# Reshaping a minibinder for a carrier domain from Mycobacteriales

Our target is a carrier domain-containing protein from Mycobacteriales, possibly just one domain of the full protein.

Target sequence: METPSQPDVLRVSGSSHVREFLIEFIAEELELPTADVNDFSELVGDLGFDSLSFALGVSEIKGRFGIQLTKDDVFECKTLGALIELVESRL

We start from a 72-residue minibinder: SSLREEVERLRELIAFKLRSLKRFKKRLANARRNANTGEKRERVRDYEEILRDSIAEIKAYIRLFRRVKALA

Predicted structure:
């Protein structure tokens, strides 16, 4: 683990780790109850991702996990579940 | 939908984007205050690009809103 400035998150690993981060980020940024955000949620159609959401999402994933995605990578996921899988596959 | 419906849709969209931009500016301000490593400074540069692009997009929607409103 090479990012000591991320204490809590680095001590917990696994798929729920990525899921929890993304759900919390999305709920906060889009002003949604966390209960309304799940794997089946469509990023555009259900959650209302727009250009800022995609760009910020790329930046947040890079900062948290060290993974460089493009906006197209995120857009092509369609759903939160697919985005979680993509991020997990790149860990 | 009518031109008046389109005016109201654009008004609501611009309002949504302005709220999102306000929250993003707070995130950027916090990132600037905490940028004490090269990695964090790179994050600030990413955010600054996002800021520029978001402002340009909102300005474009405001111009469109004004044109549609003038036709309505």
């Amino acid at each position: 683990m090479e990012t000591p400035s991320q204490p809590d998150v680095l001590r917990v690993s696994g798929s729920s780790h990525v899921r929890e981060f993304l759900i919390e980020f999305i709920a906060e940024e889009l002003e949604l109850p966390t209960a309304d955000v799940n794997d089946f949620s469509e990023l555009v159609g259900d959650l209302g991702f727009d250009s800022l959401s995609f760009a910020l999402g790329v930046s947040e994933i890079k900062g948290r996990f060290g993974i460089q995605l493009t906006k197209d990578d995120v857009f092509e996921c369609k759903t939160l579940g697919a985005l979680i899988e993509l991020v997990e596959s790149r860990l | 939908s009518s031109l008046r419906e389109e005016v109201e849709r654009l008004r609501e969209l611009i309002a949504f984007k302005l709220r999102s931009l306000k929250r993003f500016k707070k995130r950027l301000a916090n990132a600037r205050r905490n940028a004490n490593t090269g990695e964090k400074r790179e994050r600030v540069r990413d955010y600054e690009e996002i800021l520029r692009d978001s402002i340009a997009e909102i300005k474009a929607y405001i111009r469109l809103f004004r044109r549609v409103k003038a036709l309505a």

The site on the target is mostly helical. It includes the nonpolar Leu30, Leu52, Ala55 and Leu56, several serines, and the acidic Glu29, Glu31, Asp50 and Glu60, with Glu31 and Asp50 in loops. The binder faces it with helices 1 and 2.

Every structure and change in binding here comes from a computer's assessment of predicted interfaces, with nothing measured. We compare each variant with the baseline, the best design up to that point.

## Ser54Phe

With Ser54Phe in binder helix 2, computed binding goes up. The serine only grazes target Leu52, while the phenylalanine rests against it, plausibly burying more nonpolar surface. In helix 1, Phe16 gains contact with target Leu30 and Glu31, and Arg19 with Glu31. This variant becomes the baseline.

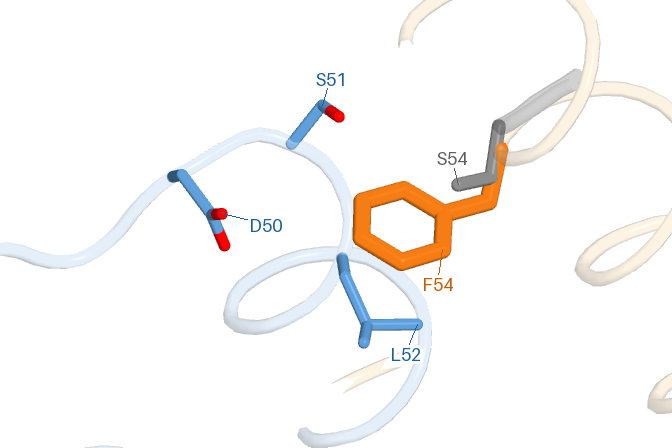
Ser54Phe beside target Asp50, Ser51 and Leu52, with the old side chain gray, the new one orange and target residues blue. In every panel, a dashed line is a polar contact in that particular model; the text goes by what most predictions agree on, which may be fewer bonds.

## Arg43Leu

Arg43Leu, in helix 2, leaves predicted affinity about the same. The arginine bonds to the backbone of target Ser59, pairs with Glu60 and touches Gly63; leucine just leans on Ser59. Binder Arg27 gains a salt bridge to target Glu28, which may compensate. We keep Arg43.

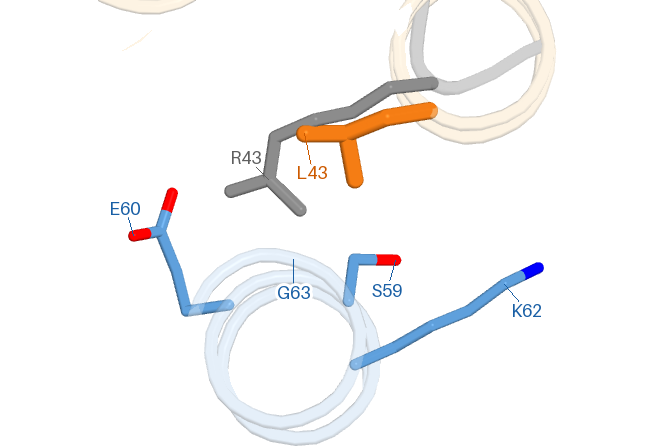
Arg43Leu with target Ser59, Glu60, Lys62 and Gly63.

## Arg23His

The helix 1 variant Arg23His is predicted to bind far worse. Arginine forms salt bridges with target Glu29 and Glu31 and a hydrogen bond to the Glu29 backbone. Histidine still bonds to Glu29 but loses the salt bridges, and binder Phe16 leaves target Leu30 and Glu31. A short, mostly neutral side chain seems a poor match for this acidic patch.

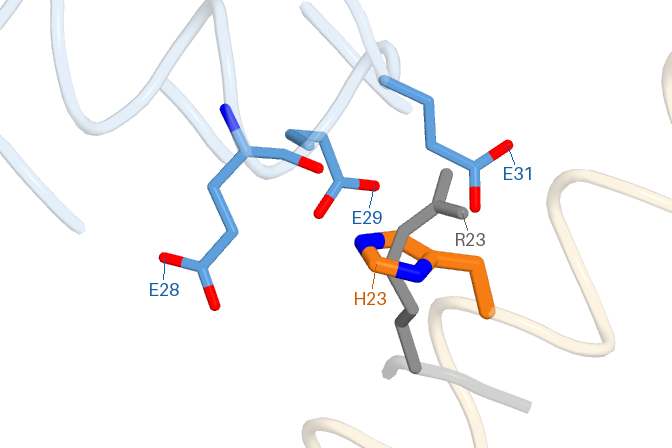
Arg23His with target Glu28, Glu29 and Glu31.

## Phe24Ala

Predicted affinity is lower with Phe24Ala, also in helix 1. The ring lies against target Leu56, whereas alanine only brushes Leu52, probably leaving nonpolar surface uncovered. Binder Phe16 and Arg19 also lose their packing around target Glu31.

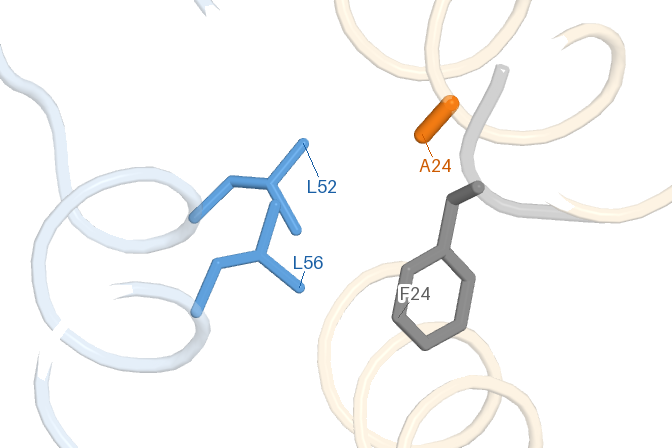
Phe24Ala with target Leu52 and Leu56.

## Glu57Thr

Back in helix 2, Glu57Thr sends computed binding down. The glutamate sits near the like charge of target Asp50, but it also hydrogen-bonds to Ser51. Threonine trades both for contact with Leu52, and binder Arg27 and Tyr47 come off target Leu56. The lost interactions apparently outweigh any relief from repulsion.

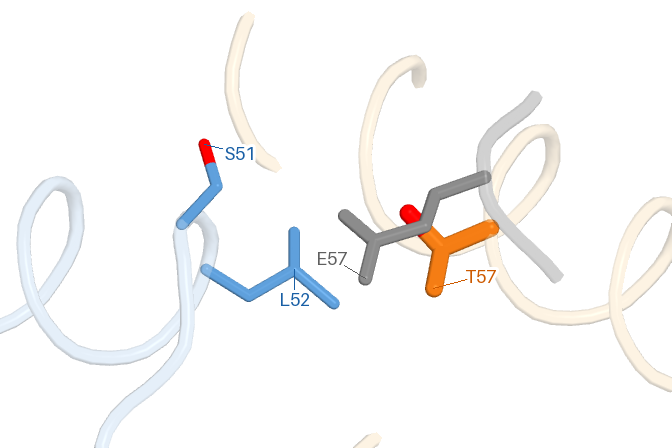
Glu57Thr with target Ser51 and Leu52.

## Arg19Ile

Arg19Ile, in helix 1, is predicted to bind worse. Arginine lies along target Glu31 and pairs with its charge, while isoleucine finds no lasting partner. Binder Phe16 loses its contacts and Lys17 its salt bridge to target Asp50, so Arg19 may help hold this stretch of helix against the target.

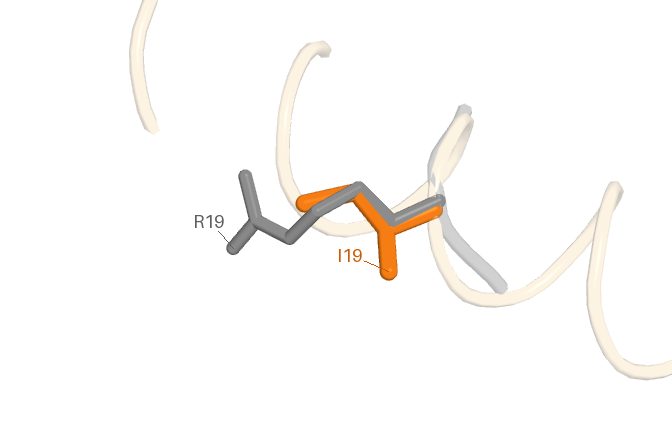
Arg19Ile, with the old binder laid onto the new pose and no target residue close enough to draw.

## Ser20Arg

For Ser20Arg, in helix 1, predicted affinity is higher. Serine hardly reaches target Glu29 and Leu52. Arginine forms salt bridges with Glu29 and Asp50, hydrogen-bonds to Ser53 and the Glu29 backbone, and lies against Leu52. Its length and charge seem well suited to this mixed surface.

The neighbors adjust: binder Arg23 gives up its salt bridge to target Glu29, Phe24 gains target Leu52, and Glu57 adds a bond to the target's Ser51 backbone. Our baseline now carries Ser20Arg/Ser54Phe.

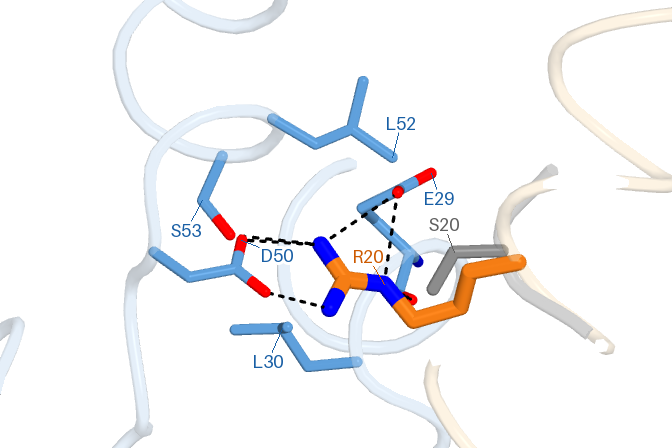
Ser20Arg with target Glu29, Leu30, Asp50, Leu52 and Ser53.

## Tyr47Val

Computed binding goes down sharply with Tyr47Val in helix 2. Tyrosine sets its ring against target Leu56 and its hydroxyl on Glu60, and valine appears too short to replace either interaction. Binder Arg27 loses those same partners, suggesting that the tyrosine also supports its surroundings.

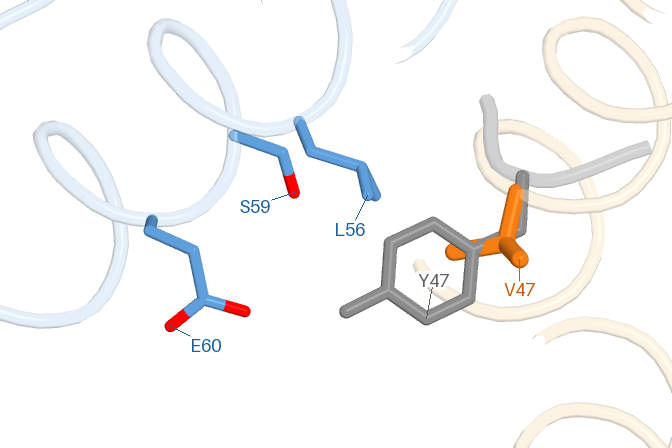
Tyr47Val with target Leu56, Ser59 and Glu60.

## Glu57His

The variant Glu57His is predicted to bind worse. In this baseline, glutamate bonds to both the side chain and backbone of target Ser51. Histidine removes the negative charge near Asp50 but only skims Asp50 and Ser51, and binder Phe24 and Tyr47 each lose a leucine contact. Being polar does not seem to be enough here.

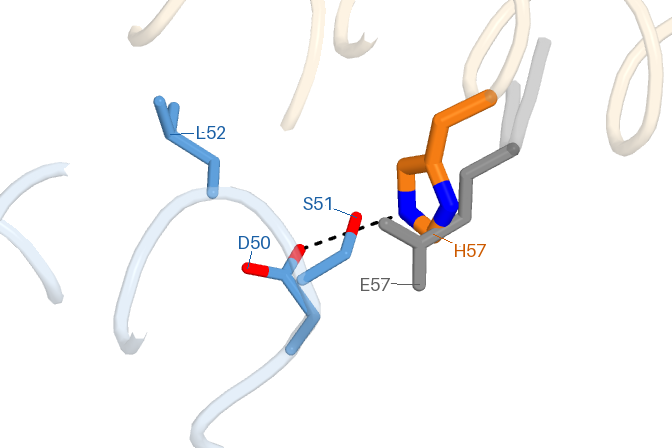
Glu57His with target Asp50, Ser51 and Leu52.

## Glu57Leu

With Glu57Leu, predicted affinity is lower. A leucine side chain cannot hydrogen-bond, and this one scarcely meets target Asp50 or Ser51. Binder Glu42 gains a salt bridge to target Lys62, but Arg20 loses its bond to the target's Glu29 backbone. Again the missing Ser51 bonds are a likely cost.

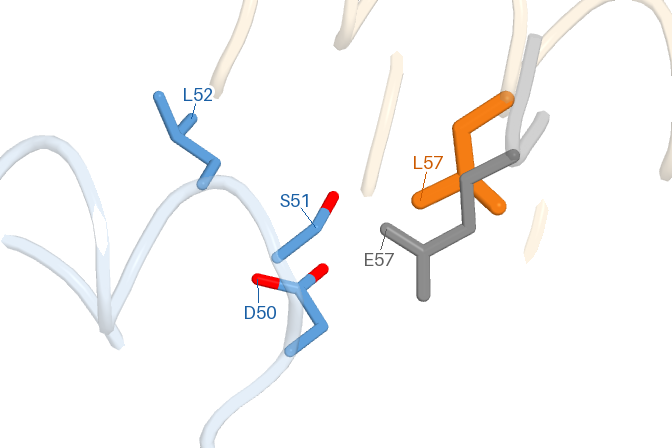
Glu57Leu with target Asp50, Ser51 and Leu52.

## Phe24Tyr

Phe24Tyr adds only a hydroxyl, yet computed binding goes down steeply. Phenylalanine spans target Leu52 and Leu56; tyrosine keeps just Leu52, and binder Arg27 shifts from target Leu56 and Glu60 to Glu29. Together with the alanine result, this suggests a position that needs bulk but has little room for a polar tip.

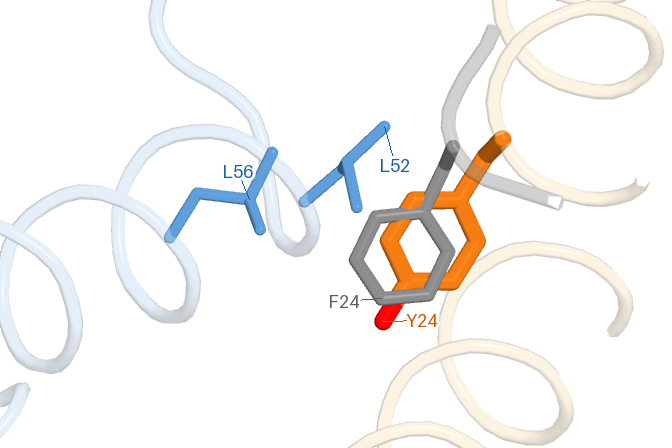
Phe24Tyr with target Leu52 and Leu56.

## Phe54Arg

Predicted affinity is much lower for Phe54Arg. The arginine still touches target Leu52, and adds a bond to its backbone and a salt bridge to Glu29. However, binder Arg20 and Phe24 both lose Leu52, and Arg20 loses its bond to the target's Glu29 backbone. New polar contacts apparently cannot replace the packing around the ring.

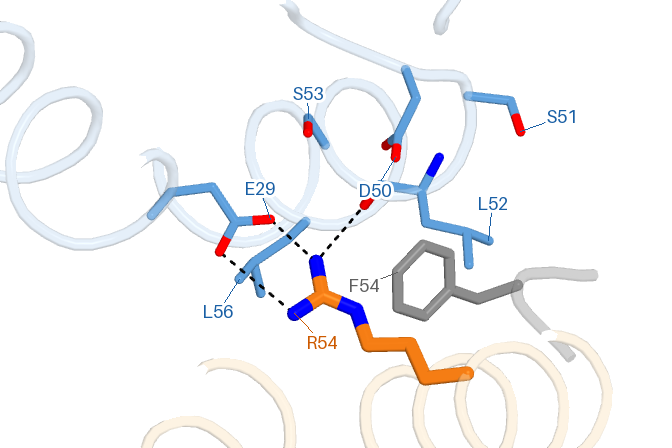
Phe54Arg with target Glu29, Asp50, Ser51, Leu52, Ser53 and Leu56.

## Arg20Ala

Arg20Ala is predicted to bind far worse. The arginine's links to target Glu29, Asp50 and Ser53 vanish, leaving a faint touch on Leu52. Binder Lys17 also loses its salt bridge to target Asp50. Alanine, like the original serine, seems to lack the reach and charge this spot rewards.

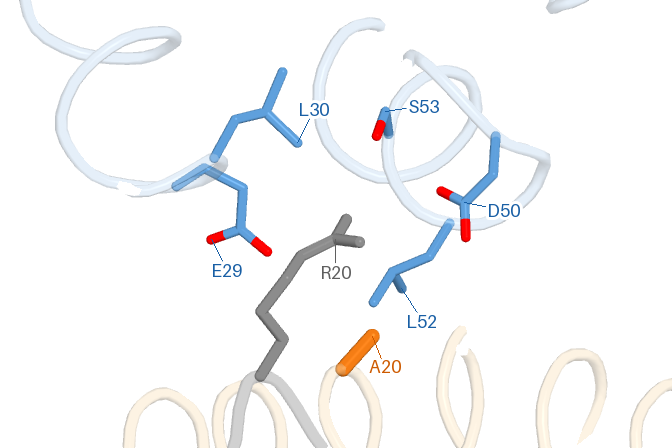
Arg20Ala with target Glu29, Leu30, Asp50, Leu52 and Ser53.

## Asp53Ala

Computed binding goes down with Asp53Ala in binder helix 2. The aspartate is only marginally in contact with target Ser51 and Lys71, and alanine has no consistent contact. A weak attraction to the lysine is possible, but the contacts do not really explain this result.

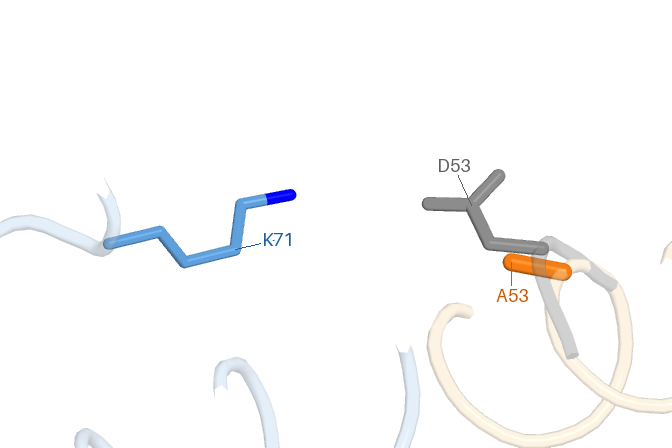
Asp53Ala with target Lys71.

## Arg27Leu

In helix 1, Arg27Leu makes little difference to predicted affinity. Leucine preserves the contact with target Leu56 and gives up the salt bridge to Glu60. That charge pair therefore looks dispensable, perhaps because binder Arg43 and Tyr47 also engage the same glutamate. The baseline retains Arg27.

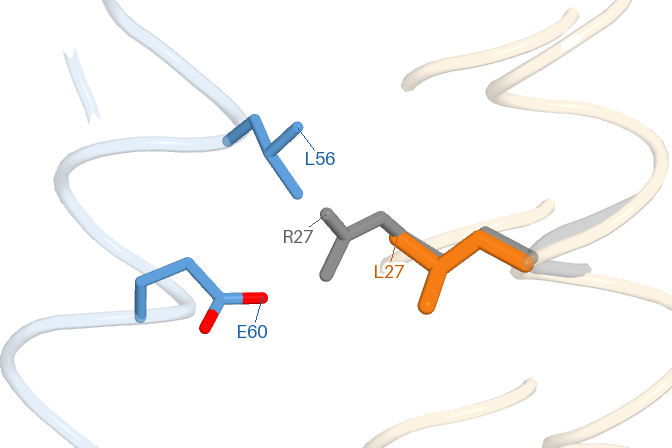
Arg27Leu with target Leu56 and Glu60.

## Phe54Leu

The Phe54Leu variant is predicted to bind much worse. Both side chains contact target Leu52, so the visible differences lie nearby: binder Phe24 loses that leucine, and Glu57 loses its bonds to target Ser51. The ring's size and flat shape may position these neighbors in a way that leucine cannot.

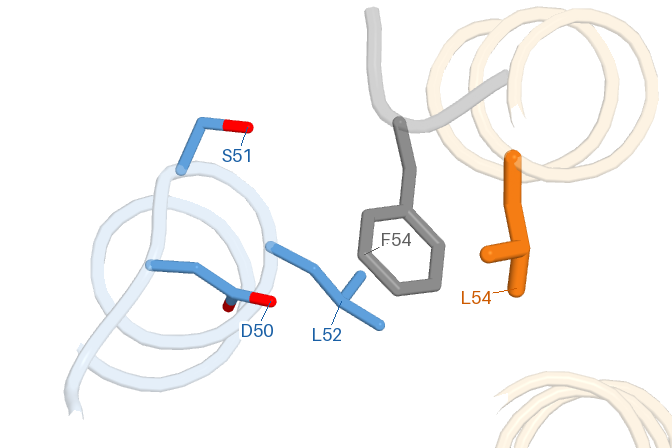
Phe54Leu with target Asp50, Ser51 and Leu52.

## Arg43Phe

With Arg43Phe, computed binding goes down. The salt bridge to target Glu60 gives way to contact with Lys62. Since leucine was tolerated here on the earlier baseline, lost charge may not be the whole explanation; the bulky ring may also fit less comfortably.

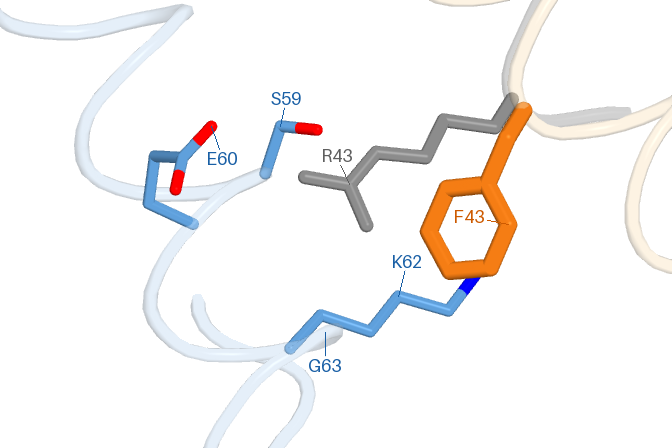
Arg43Phe with target Ser59, Glu60, Lys62 and Gly63.

## Phe54Ser

Phe54Ser restores the starting residue, and predicted affinity is far lower. Serine makes only glancing contact with target Leu52, and binder Arg20 loses its salt bridge and backbone bond to target Glu29. The arginine's network thus seems to depend partly on the ring at position 54.

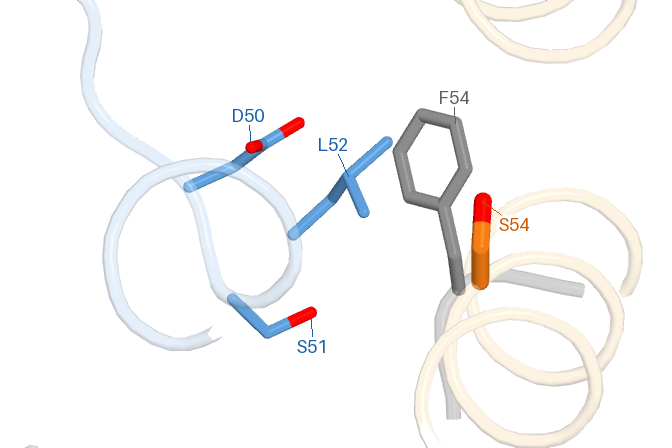
Phe54Ser with target Asp50, Ser51 and Leu52.

## Glu57Tyr

For Glu57Tyr, computed binding goes down a long way. Tyrosine lies against target Asp50 without the Ser51 hydrogen bonds, while binder Phe24 loses target Leu52 and Arg27 loses target Leu56. Every replacement tried here drops the Ser51 bonds, and the large ring may disturb the fit further.

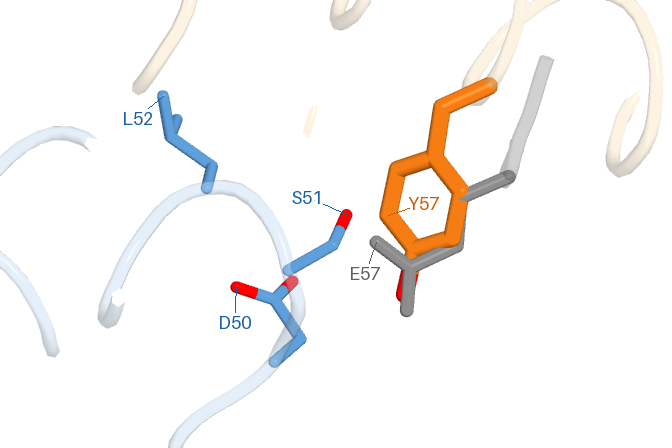
Glu57Tyr with target Asp50, Ser51 and Leu52.

## What this target wants from a binder

The best design overall is Ser20Arg/Ser54Phe. It is predicted to bind far better than the starting design, and its interface is modelled with confidence.

Final sequence: SSLREEVERLRELIAFKLRRLKRFKKRLANARRNANTGEKRERVRDYEEILRDFIAEIKAYIRLFRRVKALA

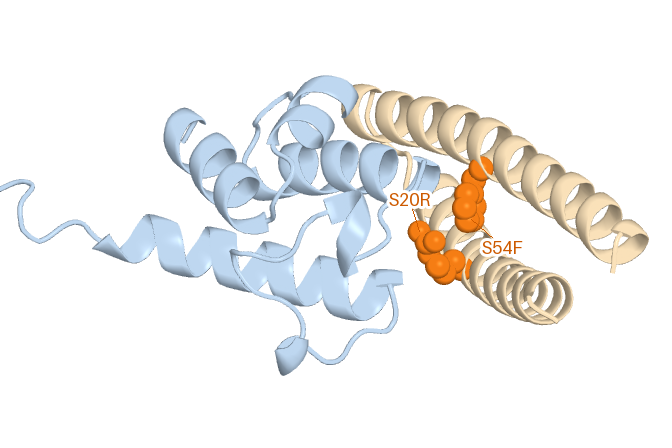
The final complex, with the target pale blue, the binder pale orange and the side chains that differ from the start as orange spheres.

The predictions favor aromatic cover for the target's Leu52 and Leu56: phenylalanine at binder positions 24 and 54, and tyrosine at 47, where the hydroxyl also reaches target Glu60. Beside that core, they favor long, positive side chains, with arginines at binder positions 19, 20 and 23 facing the target's Glu29, Glu31 and Asp50. They also favor keeping binder Glu57 for target Ser51, despite the nearby like charge, and binder Asp53, for less clear reasons.

Binder positions 27 and 43 are more forgiving, each accepting leucine in place of arginine. Binder Phe16, Lys17 and Ile50 also make contacts, but were never varied.

The changes to avoid, by these predictions, are shrinking the aromatics, putting a hydroxyl on Phe24, placing arginine at 54 or phenylalanine at 43, and giving up the arginines at 19, 20 and 23. Even a substitution that keeps its own contact, or adds new ones, can lower computed binding, and in such cases its neighbors are the place to look.